Scientist: The target is a bacterial PadR family transcriptional regulator: MRQKLPMRFRILHFFTEVEEASVYEVLKGLKKEYGSEKFFKKDLMIEDLLSMKENGLIDSKRLELVNDELNVYYSINEDGKNLLKKYLPKAWKS

The starting nanobody, numbered sequentially along its chain, is: QVQLVESGGGMVQPGGSLRLSCAASGFTFRNYIMSWVRRAPGKGPEWVSTILDNGSSGSYADSVKGRFTISRDNAKNTLYLQMNSLKPEDTALYYCARWDPRSSNRKLKHWGQGTQVTVSS

Predicted starting complex, target first:
Amino acid sequence: MRQKLPMRFRILHFFTEVEEASVYEVLKGLKKEYGSEKFFKKDLMIEDLLSMKENGLIDSKRLELVNDELNVYYSINEDGKNLLKKYLPKAWKS
Amino acid sequence: QVQLVESGGGMVQPGGSLRLSCAASGFTFRNYIMSWVRRAPGKGPEWVSTILDNGSSGSYADSVKGRFTISRDNAKNTLYLQMNSLKPEDTALYYCARWDPRSSNRKLKHWGQGTQVTVSS
Repeated sequence: MRQKLPMRFRILHFFTEVEEASVYEVLKGLKKEYGSEKFFKKDLMIEDLLSMKENGLIDSKRLELVNDELNVYYSINEDGKNLLKKYLPKAWKS
Repeated sequence: QVQLVESGGGMVQPGGSLRLSCAASGFTFRNYIMSWVRRAPGKGPEWVSTILDNGSSGSYADSVKGRFTISRDNAKNTLYLQMNSLKPEDTALYYCARWDPRSSNRKLKHWGQGTQVTVSS
């Protein structure tokens, strides 16, 4: 009976399951749940992560340069955790 | 309008030090990852260093590690590059650049006019 979260909420929730993640870890971790969805794409995921960072729910934690690509790792902060506590459905909290 | 203005370049002998500054305006500086890029005579752009938007961590090209330190002051909208133990190979035009994480090719899109660093005896 666990209802599927809106993808943005599940993305933020995913950061409670790891110490840090880049866009690549989020895509890999959520592929089974959202991989068939039209909007499950790297460039849209980057926009979602940037929006969450700009809204103060996740923080930049470290960066990595690989093959001329700058890869940013984020971690959830207390405001992000508090937002999840307030709005997660009961099915997701147990 | 995005503006980036570099300063602090000059002539220095090998082993010397310089501190570069980059004054940013026209955007919310504290939200953007920033880089230093350099262009030596007759060469294309070479990445030097990048710093997180919150200033907590930076990354460096192997050629400058241990000698250069990137930093930022988000209250002053200013990016810095402390260059120590300068070598003739560091001679270049140095640019600060704003990294655009929304670009699919991860290209630096906004550059200043640059400040010249010349290291010679």

All structures and changes in binding here come from computation, not measurement. What does S56N do in the binder's CDR2?

Colleague: It is expected to leave affinity about the same. Serine only grazes target S60 and K61, and asparagine makes no lasting contact, so little seems to be at stake. The starting design stays.

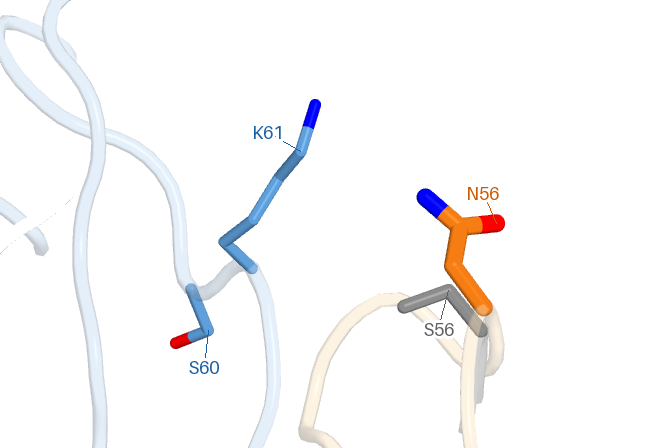
S56N beside target S60 and K61, with the old side chain gray, the new one orange and target residues blue. Each close-up shows one of several predicted models, with close polar atoms joined by dashes; the text follows the consensus of the predictions, so the two can differ.

Scientist: And P101T, in CDR3?

Colleague: Predicted affinity again hardly moves, so proline stays. Threonine rests against target L50 just as proline does. Nearby, binder R106 gains packing against target L70 while binder R102 loses its packing against target E47, changes that may offset each other.

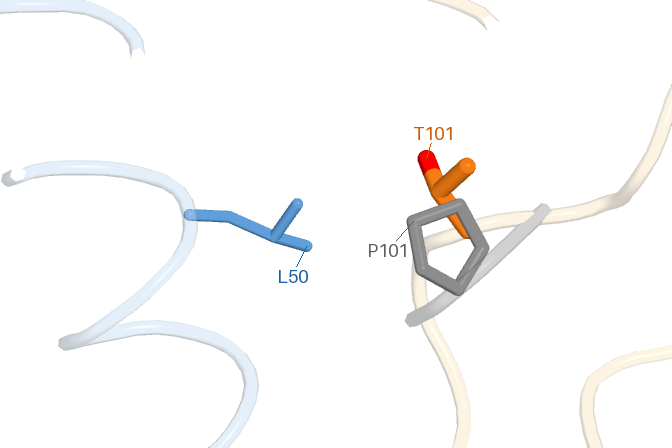
P101T beside target L50.

Scientist: What about N54Y, S56G and S59G together in CDR2?

Colleague: That design is expected to reduce affinity greatly. Binder N54 originally hydrogen-bonds to the backbone of target S60, and binder S59 lies against target L63. The variant has no reliable bound structure, so its contacts are unknown. A bulky tyrosine could disrupt the hydrogen bond, and glycines could loosen the loop, but no single substitution can be blamed.

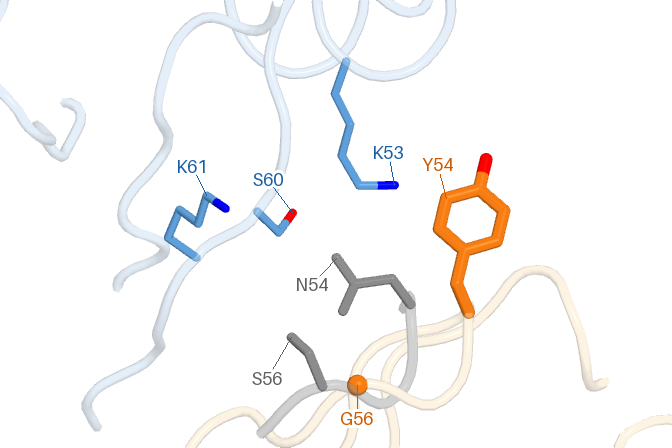
N54Y and S56G near target K53, S60 and K61.

Scientist: How do S59K, P101W and R102F fare?

Colleague: A large drop in affinity is predicted, and the binder cannot be placed with confidence. In the starting design, binder R102 lies against target E47 and L50 and forms salt bridges with target E47 and E54. Phenylalanine cannot pair with those acids, though the larger side chains introduced near target L63 and L50 could also matter.

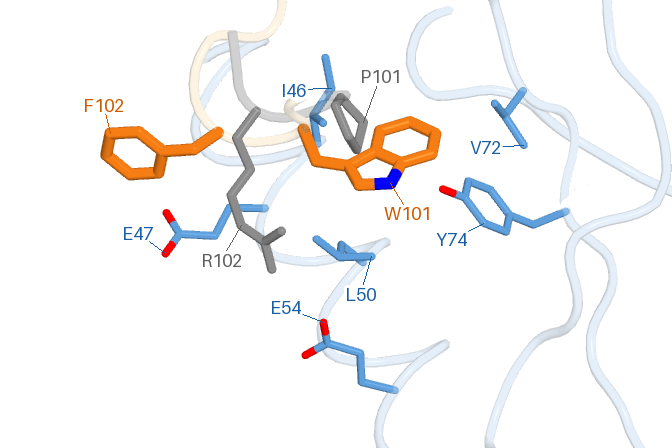
R102F and P101W near target E47, L50 and E54.

Scientist: What about P101K alone?

Colleague: It is expected to reduce affinity. Proline touches the hydrophobic target L50, where a charged lysine may be costly to bury. That is only an inference, since the new binding arrangement is uncertain.

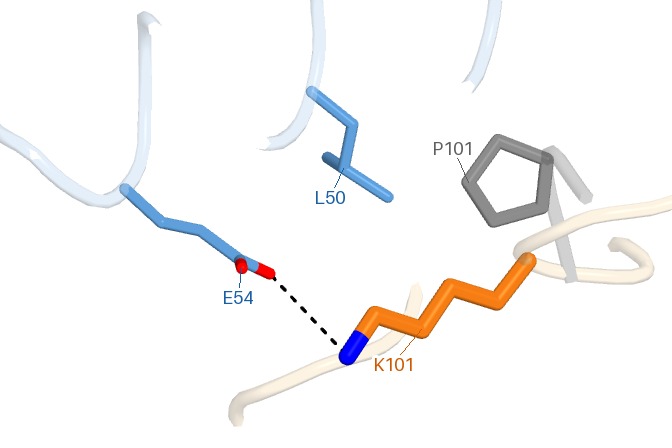
P101K near target L50 and E54.

Scientist: Suppose the binder takes I51W, P101V and R106Y.

Colleague: Predicted affinity falls steeply. Binder I51 only brushes target L63, but binder R106 forms a salt bridge with target E69 and a hydrogen bond to the backbone of target L70. Tyrosine gives up that charge. Without a dependable structure, its effect cannot be separated from the added bulk at 51 or the valine at 101.

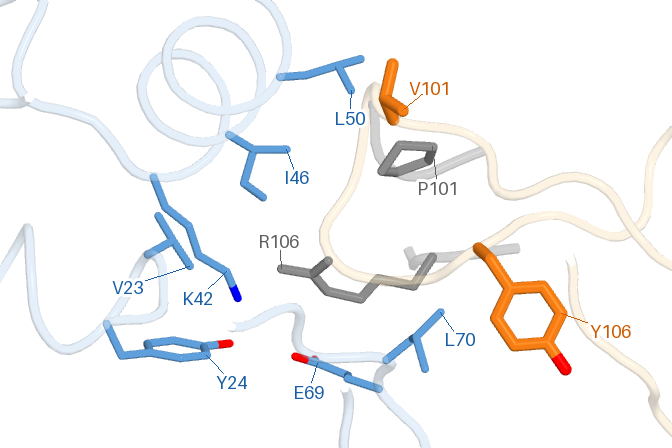
R106Y and P101V near target K42, L50, E69 and L70.

Scientist: And L52E, P101W and R106H?

Colleague: These are also expected to reduce affinity sharply, leaving the starting nanobody as the best design so far. Binder L52 lies along the target strand from S60 to L63, a packing role that charged glutamate may fill poorly. Histidine is also shorter than arginine and mostly neutral, making it a less likely partner for target E69. The variant's placement is too uncertain to confirm either idea.

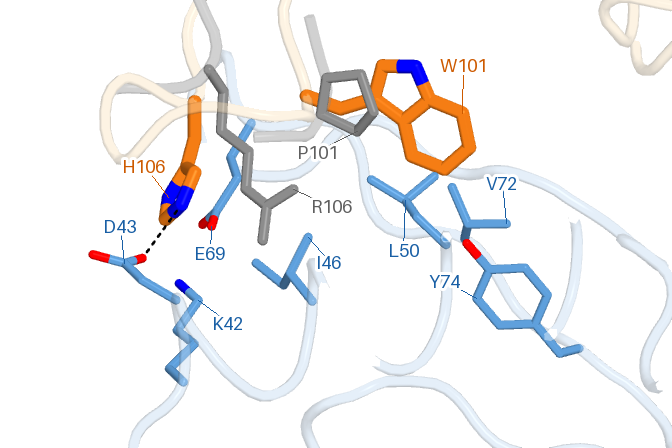
R106H and P101W near target K42, L50 and E69.

Scientist: What does P101L do?

Colleague: It is expected to enhance affinity greatly. Leucine keeps the contact with L50 on the target's helix and also reaches L70 on a target strand, while binder N31 gains packing against target E54. A nonpolar side chain long enough to span the target's leucines seems to suit this patch. This becomes the best design so far.

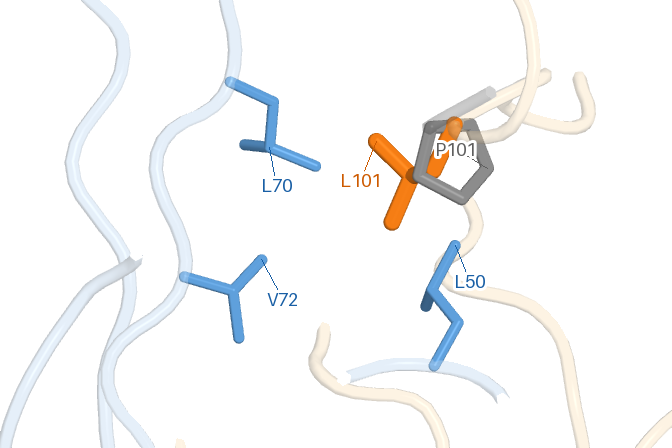
P101L among target L50, L70 and V72.

Scientist: Building on that, what about N31R, L101V and R106H?

Colleague: The prediction is much weaker binding. Binder R31 keeps the backbone hydrogen bond to target K53 but loses the packing against target E54. Valine no longer reaches target L70. Histidine hydrogen-bonds to that leucine's backbone but gives up the salt bridge with target E69. Any of these losses could contribute.

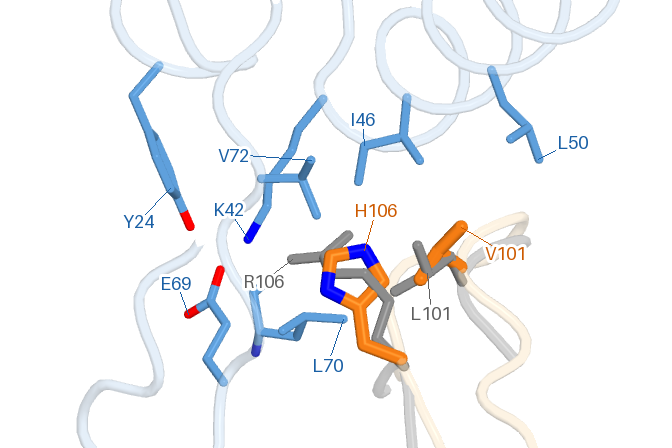
R106H and L101V near target I46, L50, E69 and L70.

Scientist: How does I33F, in CDR1, compare with the best design so far?

Colleague: It is expected to reduce affinity substantially. Isoleucine touches target L70 and V72, and phenylalanine adds target S60 and L63. However, binder L101 loses target L70, and binder R102 stops packing against target E47. The ring may unsettle CDR3 enough to outweigh its own contacts and the new hydrogen bonds from binder N54 and S104.

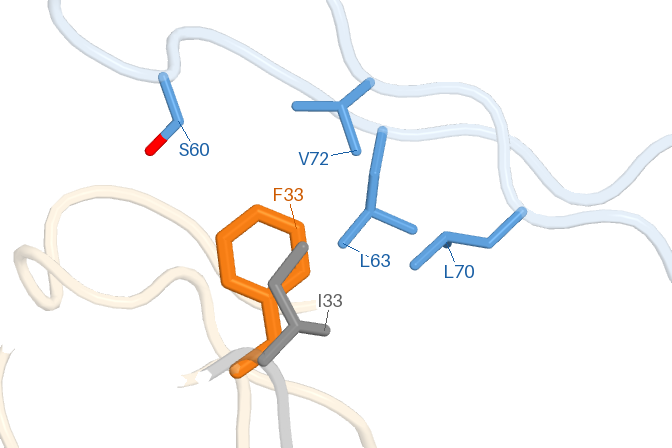
I33F among target S60, L63, L70 and V72.

Scientist: And L101V by itself?

Colleague: Computed affinity drops markedly, so leucine stays. Valine, a carbon shorter, touches target L50 but not L70, and binder N31 and R102 lose packing against target E54 and E47, respectively. Being hydrophobic is apparently not enough here without the reach.

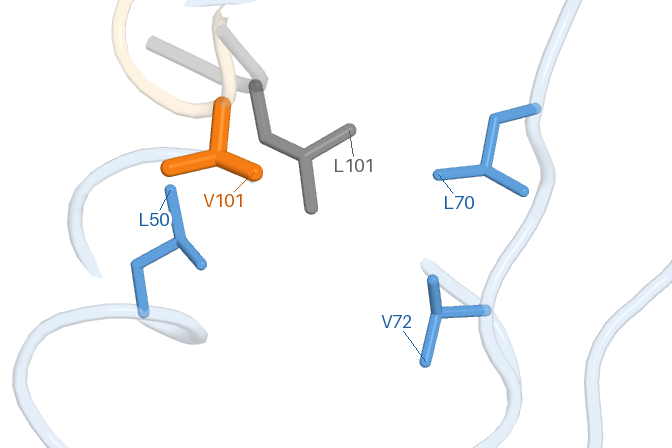
L101V near target L50, L70 and V72.

Scientist: What happens with I33F, S56N and S104L together?

Colleague: This combination is expected to enhance affinity, and all three substitutions join L101 in the best design so far. Binder F33 now sits against target K53, S60, L70 and V72, and binder L101 keeps its hold on target L70. Elsewhere, binder T50 gains packing against target L70, binder N54 adds a hydrogen bond to target S60, and binder R106 gains a salt bridge with target D43.

Binder N56 has no persistent contact, and L104, like the serine before it, only skims target D43. Their contacts therefore don't explain why phenylalanine fares differently in their company, and the credit belongs to the set.

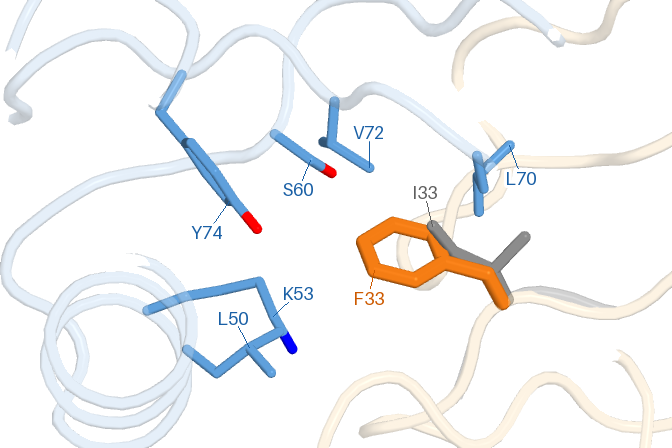
I33F among target K53, S60, L70 and V72.

Scientist: From there, what does L101Q do?

Colleague: It lowers predicted affinity. Glutamine still touches target L50 but loses L70, perhaps because its polar amide suits that nonpolar patch less well. Binder F33 also loses target K53, binder T50 loses target L70, and the salt bridge from binder R106 moves from target D43 to E69.

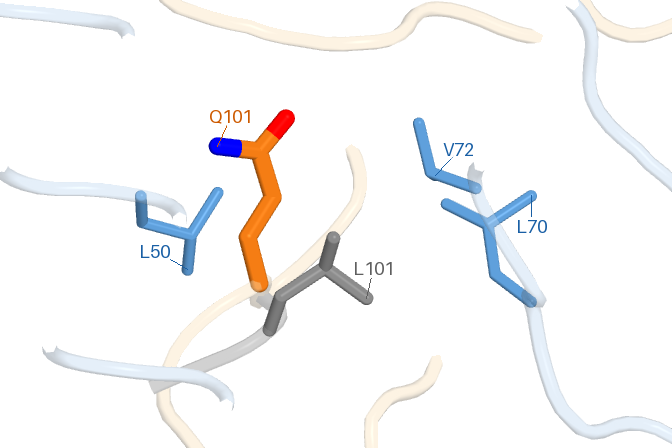
L101Q near target L50, L70 and V72.

Scientist: And if L101Q comes with R30S and K109D?

Colleague: Then the expected reduction in affinity is large. The same contacts disappear as with L101Q alone. Binder positions 30 and 109 have no stable contact before or after, so contacts don't explain the extra cost. Both substitutions make the binder less positive, which might matter against a site with several acidic residues.

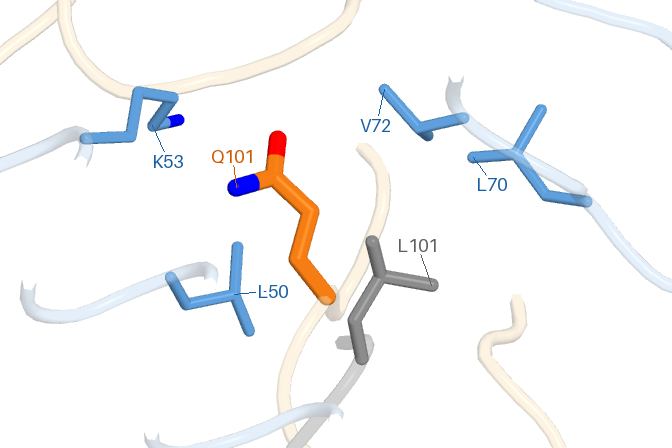
L101Q near target L50, K53, L70 and V72.

Scientist: What about N105R in CDR3?

Colleague: It is expected to reduce affinity considerably. Asparagine has no steady partner, and arginine only brushes target D68 and E69. Meanwhile, binder F33, T50 and R106 lose their respective interactions with target K53, L70 and D43, the last a salt bridge. Adding positive charge near acids is evidently no guarantee, and here it may shift the loop.

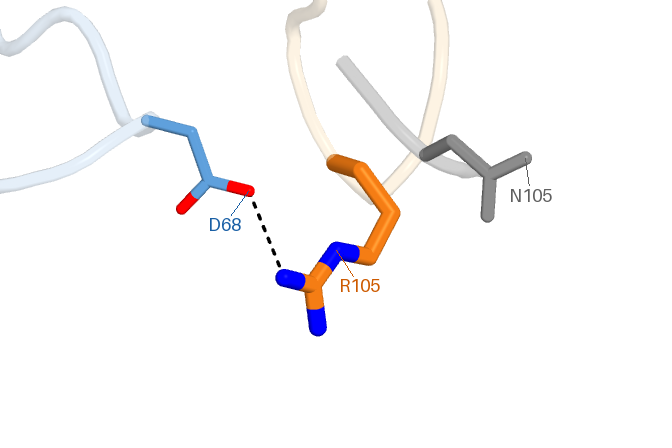
N105R near target D68.

Scientist: How about L108F, further along that loop?

Colleague: Modelled binding is far weaker. Neither side chain makes lasting contact with the target, yet binder F33 and L101 both lose target L70, and binder W99 loses target L65. Position 108 may help support the shape of the binding surface, which a larger ring could disturb.

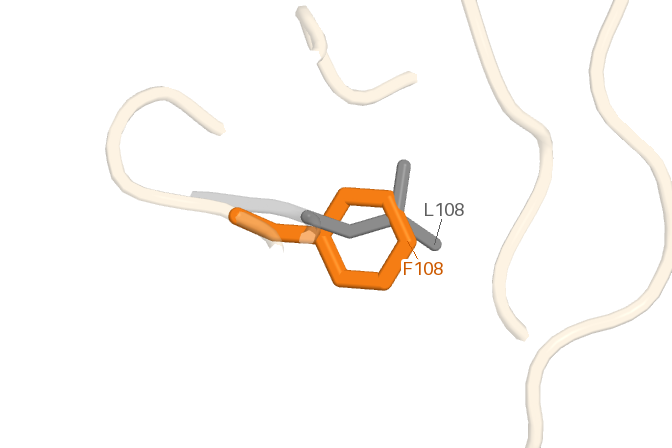
L108F, with no target residue close enough to be drawn.

Scientist: And G58A, L101Q and K109D?

Colleague: Together they are expected to reduce affinity greatly. Glutamine again misses target L70, as does binder T50, and binder F33 and D53 stop packing against target K53. A new salt bridge from binder R106 to target D68 apparently fails to compensate. Binder positions 58 and 109 make no consistent contact in either form, so their share is unclear.

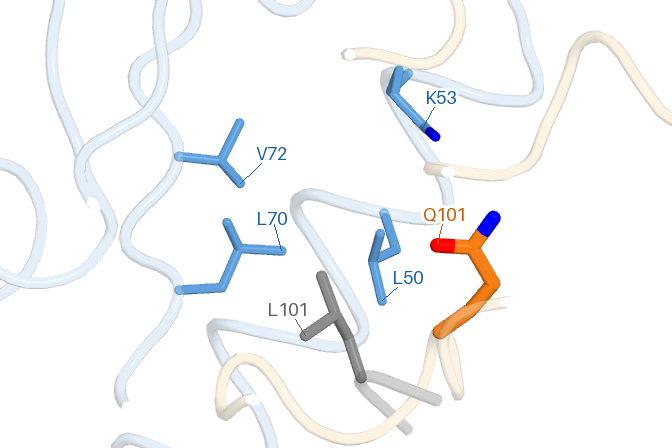
L101Q beside target L50, K53, L70 and V72.

Scientist: Which design comes out best overall?

Colleague: The one carrying I33F, S56N, P101L and S104L. It is predicted to bind far more strongly than the starting nanobody, with a confidently modelled interface. Its sequence is: QVQLVESGGGMVQPGGSLRLSCAASGFTFRNYFMSWVRRAPGKGPEWVSTILDNGNSGSYADSVKGRFTISRDNAKNTLYLQMNSLKPEDTALYYCARWDLRSLNRKLKHWGQGTQVTVSS

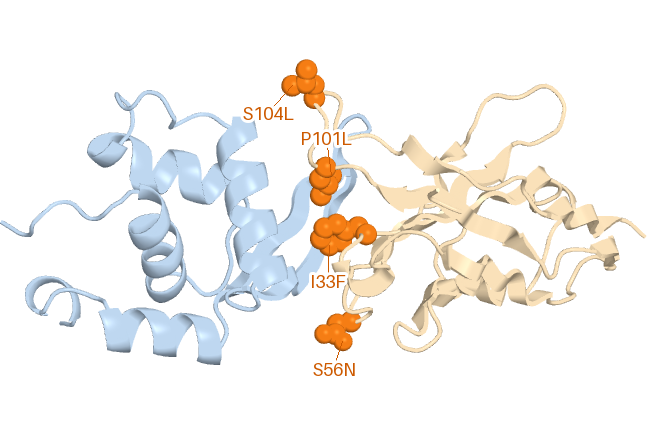
The whole final complex, with the target pale blue, the binder pale orange and the side chains from I33F, S56N, P101L and S104L as orange spheres.

Scientist: So what does this target want from a binder?

Colleague: The predictions favor well-fitted nonpolar packing across target L50, L70 and V72. The clearest case is leucine at binder position 101, which spans target L50 and L70, with binder W99 and T50 also touching the latter. Phenylalanine at binder position 33 is favored alongside N56 and L104, but not alone. Along the target strand from S60 to L65, binder L52, S59 and W47 supply further packing.

Polar contacts surround that patch. Binder N31 and D53 engage target K53, binder D53 and N54 hydrogen-bond to target S60, binder R102 pairs with target E47 and E54, and binder R106 pairs with target D43. These look worth keeping, although none is replaced in isolation.

The predictions argue against short, polar or charged replacements for binder L101, and against arginine at 105 or phenylalanine at 108. Even CDR3 positions that hardly meet the target can be costly to change, probably because they help position the residues that do.